User: My target is a Flavobacterium plasmid stabilization system protein: MNYNVKILEEARFDFIESFEYYKEINLKLGEQFKNSFKRSLKTIKSNPLLFQIRYNNTRVIFVKSFPYLIHFSLEGDTILIKAIFHTSRDSKIWITRK
My starting antibody Fv is: VH: QVQLQESGPGLVKPSETLSLTCTVSGFSISKSRWHWVRQAPGKGLEWLGVITQVGRAYYNTPFTSRLTISVDTSKNQFSLKLSSVTAADTAVYYCARSQAFYFAHWGQGTLVTVSS VL: EIVLTQSPDFQSVTPKEKVTITCRASQSVGHRLHWYQQKPDQSPKLLIKHVNQLVSGIPSRFSGSGSGTDFTLTINSLEAEDAATYYCQQQDSRSSTFGQGTKLEIK

Predicted complex (target, then binder):
């Protein structure tokens, strides 16, 4: 099945903030974060149903090698990227996103 | 270049709502995350909450029932409302801009006294 | 919530001495640990970002180190104007905390 990926505006800002953080540490780490994010998006796109629903029709996958989770939902043939959160956060913060 | 300025009443009566505005110049409010931080006299810095580029707010746990942070993009301002105040809410209130998870810019702070 | 615990709370120090202030996080914060200086009646001033990156305009006698949960601010050869309160701070995209502060006085 072919899925379309849409990154919601708030998730885009989540990515930018984390990318800028790693880039300020060093440029190579920033690029590694970006590449791992893209790799995780490819994994979601190939089989989003491998990831069980955790809350509010939302599934999670790690940004590979980084302590961040990509939060997404499957809406028909569209994968919605809803948030990118650091893994140490309370799960209640996850639920406040609509 | 980037400047933040707090404004609002310096005196608030107990049980009422403390209301502050931060006016931002030299930077578009829709391109950053904005915070409120306070400091009671003689005490340390206490983070209150943040509002994101899309207008979603997150609050420090003790304040979730009393605190509202909002943004007015047309005025390039963001605001704090803290309801049901007591003397314990007497503090200097700072607005701040974060960048890459640190506070890059601070307002000058405004003292708010909660007193009868 | 990530709790930051500073040590000491207060230190009286002689000019030219080396001063060390520690910050311990209850969970790993990666490089999201920053140091601020605050003088009376002033806003906090960022000294060091991302553990060890000295901010432009801050004297080179200030340095930061550490990783994970244990972090240190060092002042090599204290100056009289360094009398202030120092805070560590951590942040992610949704929350932030400060250490309780360390007040330095010149003896």
């Amino acid at each position: 099945m072919n899925y379309n990926v849409k990154i919601l505006e708030e998730a885009r800002f989540d990515f930018i903030e984390s990318f800028e953080y790693y880039k300020e540490i060093n440029l190579k780490l920033g690029e590694q974060f970006k590449n791992s994010f893209k790799r995780s998006l490819k994994t979601i796109k190939s089989n989003p149903l491998l990831f069980q629903i955790r809350y509010n029709n939302t599934r999670v996958i790690f940004v590979k090698s980084f302590p961040y989770l990509i939060h997404f939902s499957l809406e028909g043939d569209t994968i919605l990227i809803k948030a990118i959160f650091h893994t140490s956060r309370d799960s209640k913060i996850w639920i406040t996103r609509k | 270049q980037v400047q933040l300025q707090e404004s609002g009443p310096g005196l608030v009566k107990p049980s009422e709502t403390l209301s502050l505005t931060c006016t931002v110049s030299g930077f578009s409010i829709s391109k950053s995350r904005w915070h409120w931080v306070r400091q009671a006299p003689g005490k340390g810095l206490e983070w209150l909450g943040v509002i994101t580029q899309v207008g979603r707010a997150y609050y420090n746990t003790p304040f979730t029932s009393r605190l509202t942070i909002s943004v007015d993009t047309s005025k390039n301002q963001f605001s704090l409302k803290l309801s049901s105040v007591t003397a314990a809410d007497t503090a200097v209130y700072y607005c701040a801009r974060s960048q890459a998870f640190y506070f890059a810019h601070w307002g000058q702070g405004t003292l708010v006294t909660v007193s009868s | 919530e990530i709790v930051l615990t500073q040590s000491p709370d207060f230190q009286s120090v002689t000019p030219k001495e080396k001063v060390t202030i520690t910050c311990r996080a209850s969970q790993s914060v990666g490089h999201r640990l920053h140091w601020y200086q605050q003088k009376p009646d002033q806003s906090p001033k960022l000294l060091i970002k991302h553990v060890n990156q000295l901010v432009s305009g801050i004297p080179s006698r200030f340095s930061g180190s550490g990783s994970g949960t244990d972090f240190t601010l060092t002042i090599n050869s204290l100056e009289a104007e360094d009398a202030a309160t120092y805070y560590c701070q951590q942040q992610d995209s949704r929350s932030s905390t400060f250490g309780q502060g360390t007040k330095l006085e010149i003896k």
Where do they meet?

Expert: Mainly along an acidic helix spanning E9 to I25, which also presents aromatic F13 and Y21, and at a patch between F85 and R97. Binder residues carry HC or LC for heavy or light chain, unprefixed residues are the target's, and numbering is sequential along each chain. All structures and outcomes here are computed, not measured.

User: HC A100 rests against Y21 and E24, while LC S93 grazes E17. Does HC A100V/LC S93D make the association less stable?

Expert: Yes, it is predicted to be far less stable, with no reliable pose. Valine may crowd the helix, or aspartate may repel E17.

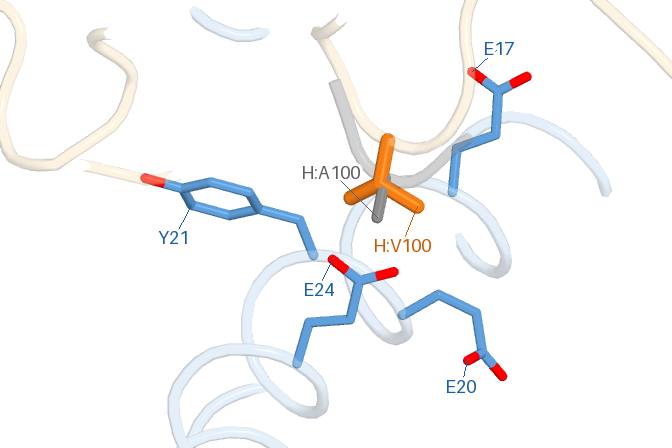
HC A100V near Y21 and E24, with the old side chain gray, the new one orange and target residues blue. Throughout, dashed lines are the polar contacts of just the one model drawn; the text counts only contacts that most of the models share.

User: What is the expected effect of HC F101Y/LC V29R/LC R32Y/LC R94Y?

Expert: HC F101 contacts E17, S18 and Y21, LC V29 brushes Y21, LC R32 holds Y21 and H86, and LC R94 salt-bridges D14. Binding is expected to diminish greatly. No dependable pose emerges, so the cause is unclear.

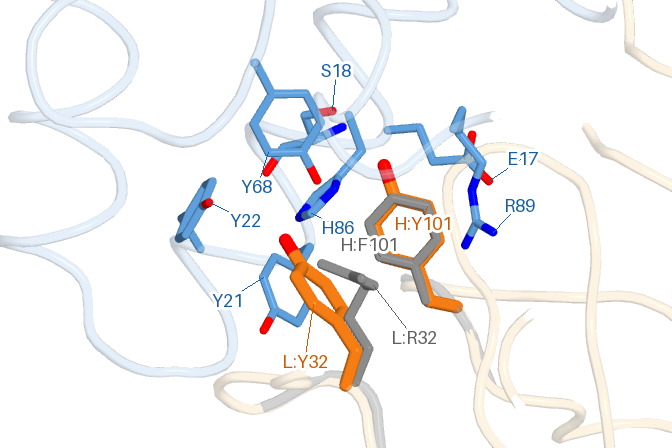
LC R32Y and HC F101Y overlaid on the earlier pose, near E17, Y21 and H86.

User: Is HC R33E/HC F101G/LC K49D/LC D92S a stronger binder?

Expert: HC R33, LC K49 and LC D92 form salt bridges with E17, E24 and R89 respectively, and HC F101 lies against the helix. The variant is predicted to be much weaker, without a settled pose. Facing acids with acids while removing a ring probably costs both attraction and packing.

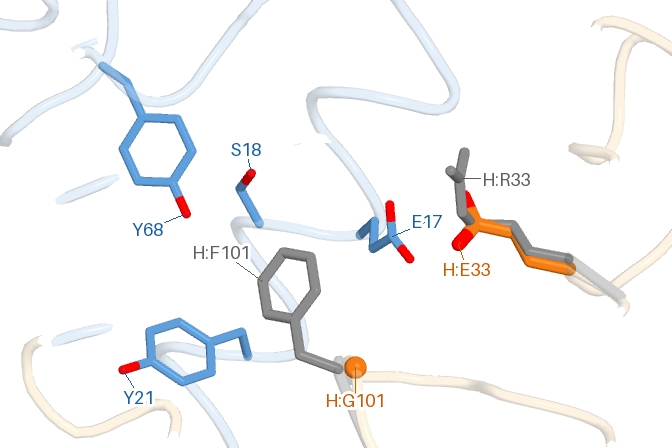
HC R33E/HC F101G overlaid on the earlier pose, near E17, S18 and Y21.

User: LC Q53 hydrogen-bonds to the E24 backbone, and LC R94 touches F85 and I93 besides D14. Does LC Q53R/LC R94Y destabilize the association?

Expert: No, predicted stability is about the same. LC R53 bonds to the I25 backbone, while LC Y94 hydrogen-bonds to D14 and R97 and meets F85, perhaps offsetting the lost salt bridge. The starting design remains the current lead.

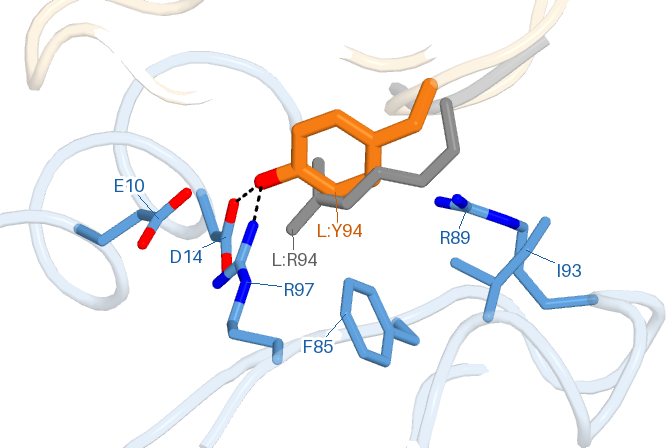
LC R94Y among D14, F85, R89 and R97.

User: What should HC R33K/HC A100G/HC Y102S/LC D92G do to binding?

Expert: HC R33 pairs with E17, HC A100 and HC Y102 contact E24, and LC D92 pairs with R89. Binding is expected to fall sharply, and the pose is uncertain. Smaller side chains may give up contacts, and glycines may loosen the loops.

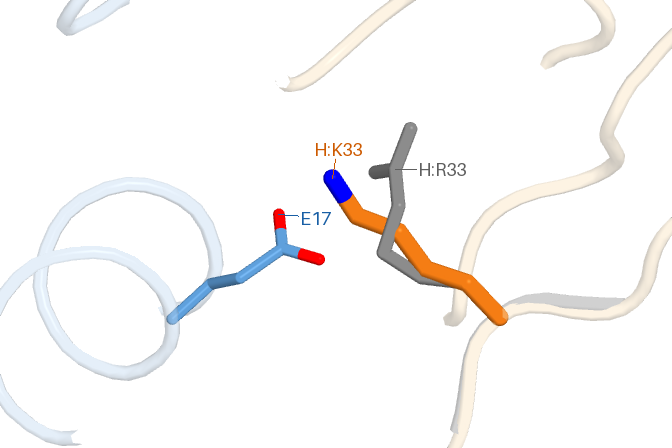
HC R33K overlaid on the earlier pose, beside E17.

User: Does HC V54Y/HC A100R/LC R32Y/LC R94F bind more strongly?

Expert: HC V54 touches E9, E10 and F13, HC A100 and LC R32 meet Y21, and LC R94 pairs with D14. Predicted binding is far weaker, with no trustworthy pose. The bulkier HC side chains may not fit against the helix, though no substitution is tested alone.

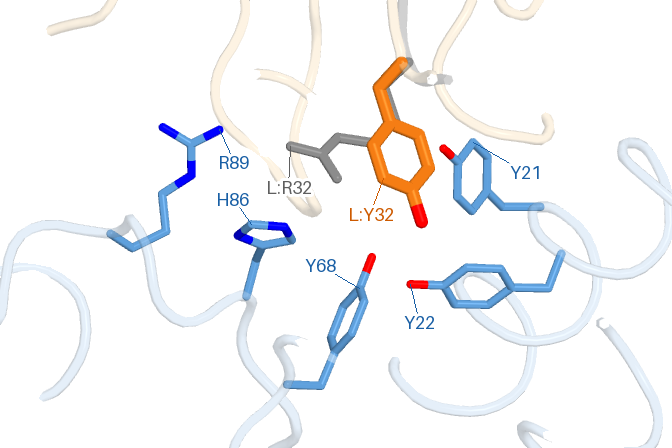
LC R32Y overlaid on the earlier pose, near Y21, H86 and R89.

User: HC R33 salt-bridges E17, HC T52 skims E10, HC Q53 touches F13, and HC F101 covers E17, S18 and Y21. Does HC R33Y/HC T52N/HC Q53P/HC F101L make the association less stable?

Expert: No, it is predicted to be more stable, and this becomes the current lead. HC Y33 lies against F13 and E17 and hydrogen-bonds to the F13 and D14 backbone. HC N52 bonds to E10, HC P53 keeps the F13 contact, and HC L101 adds a backbone hydrogen bond to E17. Together, these bonds plausibly outweigh the lost salt bridge.

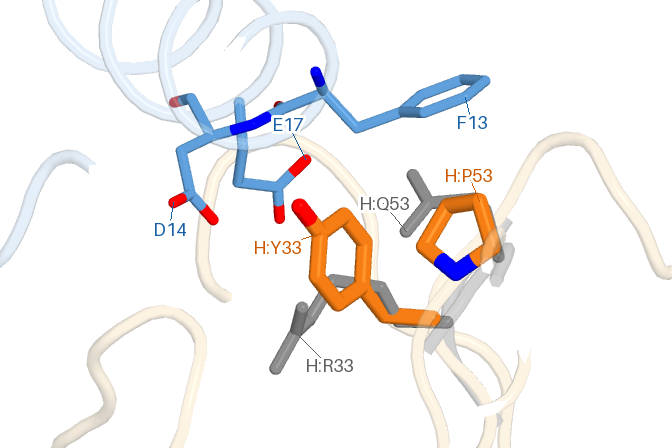
HC R33Y/HC Q53P beside F13, D14 and E17.

User: HC S98 only grazes E17, and HC Q99 grazes E17 and E24. What is the expected effect of HC S98M/HC Q99K?

Expert: It is expected to diminish binding. The binder sits differently, with HC M98 against F13 and HC K99 lacking a steady partner. Either substitution could drive that shift.

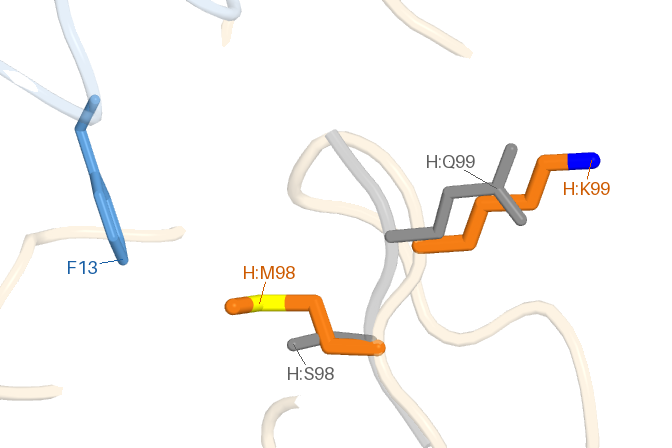
HC S98M/HC Q99K with F13, the old binder overlaid on the new pose.

User: Is HC R56A/HC Q99N/LC H31Q/LC S93D a stronger binder?

Expert: HC R56 salt-bridges E10, LC H31 contacts Y21 and I25, and HC Q99 and LC S93 brush the helix's acids. The prediction is much weaker binding, with no clear pose. Removing a positive charge and adding a negative one probably suits this acidic surface poorly.

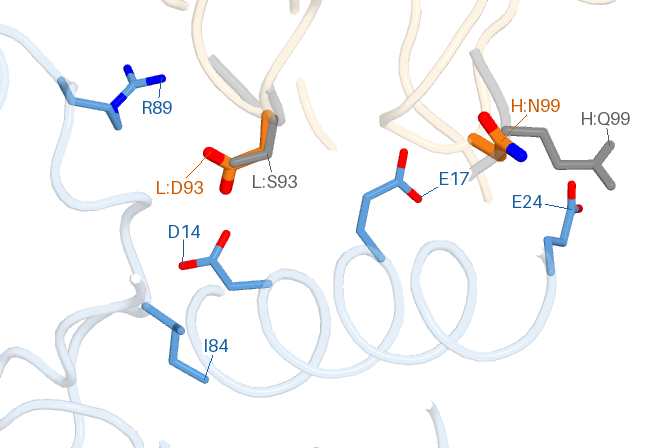
LC S93D and HC Q99N overlaid on the earlier pose, near D14, E17 and E24.

User: Does HC S30Y/HC V54K/HC Q99K/LC D92E make the complex less stable?

Expert: HC S30 skims F13, HC V54 contacts E9 and E10, HC Q99 brushes E17 and E24, and LC D92 pairs with R89. The modelled complex is far less stable. LC E92 keeps the salt bridge, but HC K54 touches only E9, and HC Y33 and HC N52 lose their hydrogen bonds to the helix, which may explain the drop.

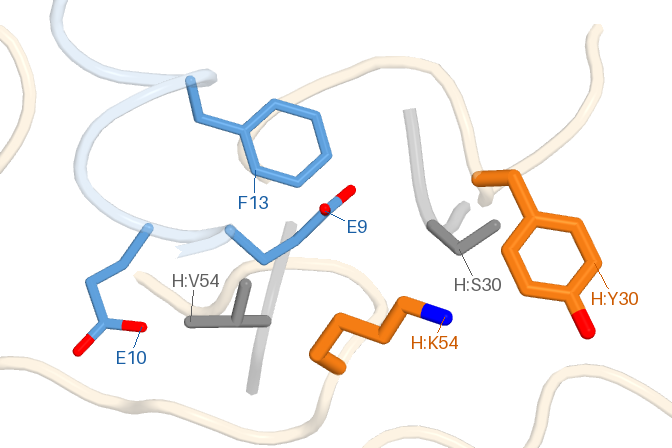
HC V54K and HC S30Y with E9, E10 and F13.

User: How is HC Y33H/HC P53D/LC K49R/LC R94H expected to affect binding?

Expert: HC Y33 and HC P53 press on F13, LC K49 pairs with E24, and LC R94 now bridges E10 and D14. Binding is expected to diminish greatly, leaving no reliable pose. Poorer packing at F13 and lost charge pairing could both contribute.

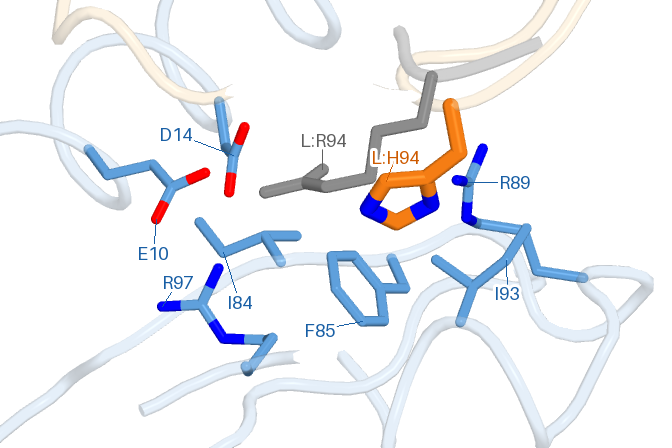
LC R94H overlaid on the earlier pose, near E10, D14 and F85.

User: Is HC S30T/HC Y33R/HC Q99K/LC H31F a stronger binder?

Expert: HC S30 and HC Q99 make only glancing contacts, HC Y33 grips the helix backbone, and LC H31 meets Y21 and I25. The variant is predicted to be weaker. That is despite salt bridges from HC R33 to D14 and E17 and from HC K99 to E24, with LC F31 preserving its position's contacts. Extra charge pairs may not replace the tyrosine's fit.

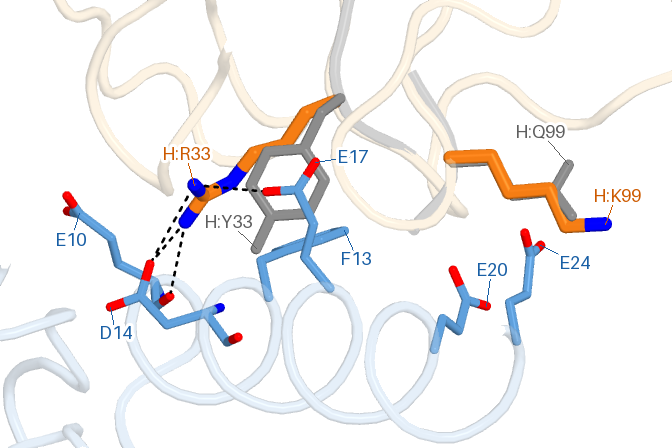
HC Y33R/HC Q99K near D14, E17 and E24, the old binder overlaid on the new pose.

User: HC P53 touches F13, HC R56 and LC R94 both pair with E10, and LC D92 pairs with R89. Does HC P53Y/HC R56E/LC D92E/LC R94F destabilize the association?

Expert: Yes, predicted stability drops steeply, and the pose is unresolved. A likely cause is that E10 loses both arginine partners, one of them to a repelling glutamate.

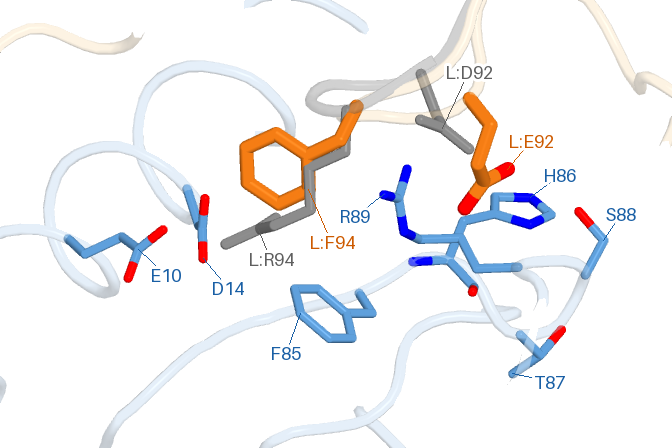
LC R94F and LC D92E overlaid on the earlier pose, near E10, D14 and R89.

User: LC R32 hydrogen-bonds to Y21 and H86, and LC D92 salt-bridges R89. What is the expected effect of LC R32N/LC D92N?

Expert: It is expected to diminish binding severely, with no convincing pose. Asparagine probably lacks the reach to span Y21 and H86, and it offers R89 no charge.

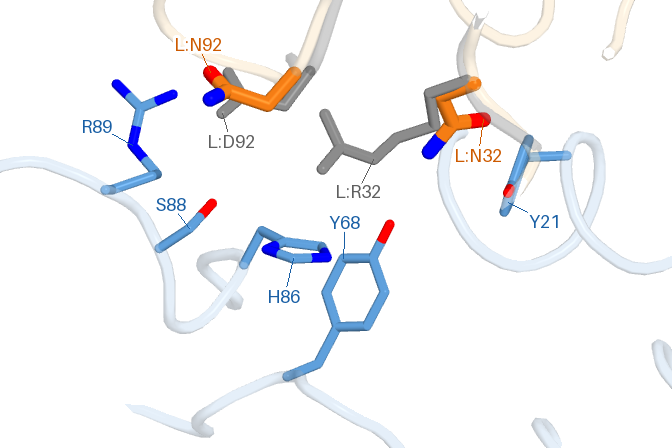
LC R32N/LC D92N overlaid on the earlier pose, near Y21, H86 and R89.

User: HC S98 scarcely reaches E17, and LC S93 skims D14 and E17. Is HC S98M/LC S93L a stronger binder?

Expert: Yes, it is predicted to be stronger and becomes the current lead. HC M98 rests on E17, and LC L93 nestles among D14, E17, Y68 and H86, although HC Y102 loses its hydrogen bond to E24. The larger nonpolar side chains likely fill space the serines leave open. HC S98M fares worse alongside HC Q99K, so its own contribution is uncertain.

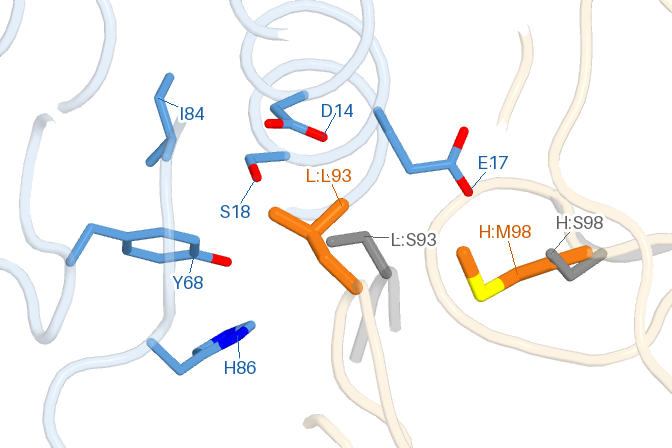
HC S98M/LC S93L among D14, E17, Y68 and H86.

User: Which design is best overall?

Expert: The one carrying HC R33Y/HC T52N/HC Q53P/HC S98M/HC F101L/LC S93L, predicted to bind far better than the start, with a confidently modelled interface: VH: QVQLQESGPGLVKPSETLSLTCTVSGFSISKSYWHWVRQAPGKGLEWLGVINPVGRAYYNTPFTSRLTISVDTSKNQFSLKLSSVTAADTAVYYCARMQALYFAHWGQGTLVTVSS VL: EIVLTQSPDFQSVTPKEKVTITCRASQSVGHRLHWYQQKPDQSPKLLIKHVNQLVSGIPSRFSGSGSGTDFTLTINSLEAEDAATYYCQQQDLRSSTFGQGTKLEIK

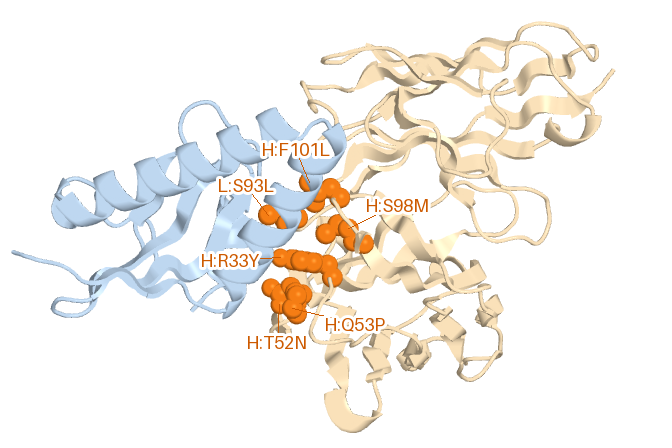
The final complex, with the target pale blue, the binder pale orange and side chains changed from the start as orange spheres.

User: What does this target want from a binder?

Expert: The predictions favor uncharged packing and hydrogen bonds along the helix: HC Y33 and HC P53 at F13, HC N52 at E10, and nonpolar HC M98, HC L101 and LC L93 around E17. Around that core, they favor positive partners for the acids, with HC R56 at E10, LC K49 at E24 and LC R94 at D14, where tyrosine also appears tolerable. LC H31 and LC R32 hold Y21.

They disfavor new acids facing the helix, trading HC Y33 for extra salt bridges, and replacing HC A100, LC R32 or LC D92. Every variant combines substitutions, so these preferences for single positions remain inferences.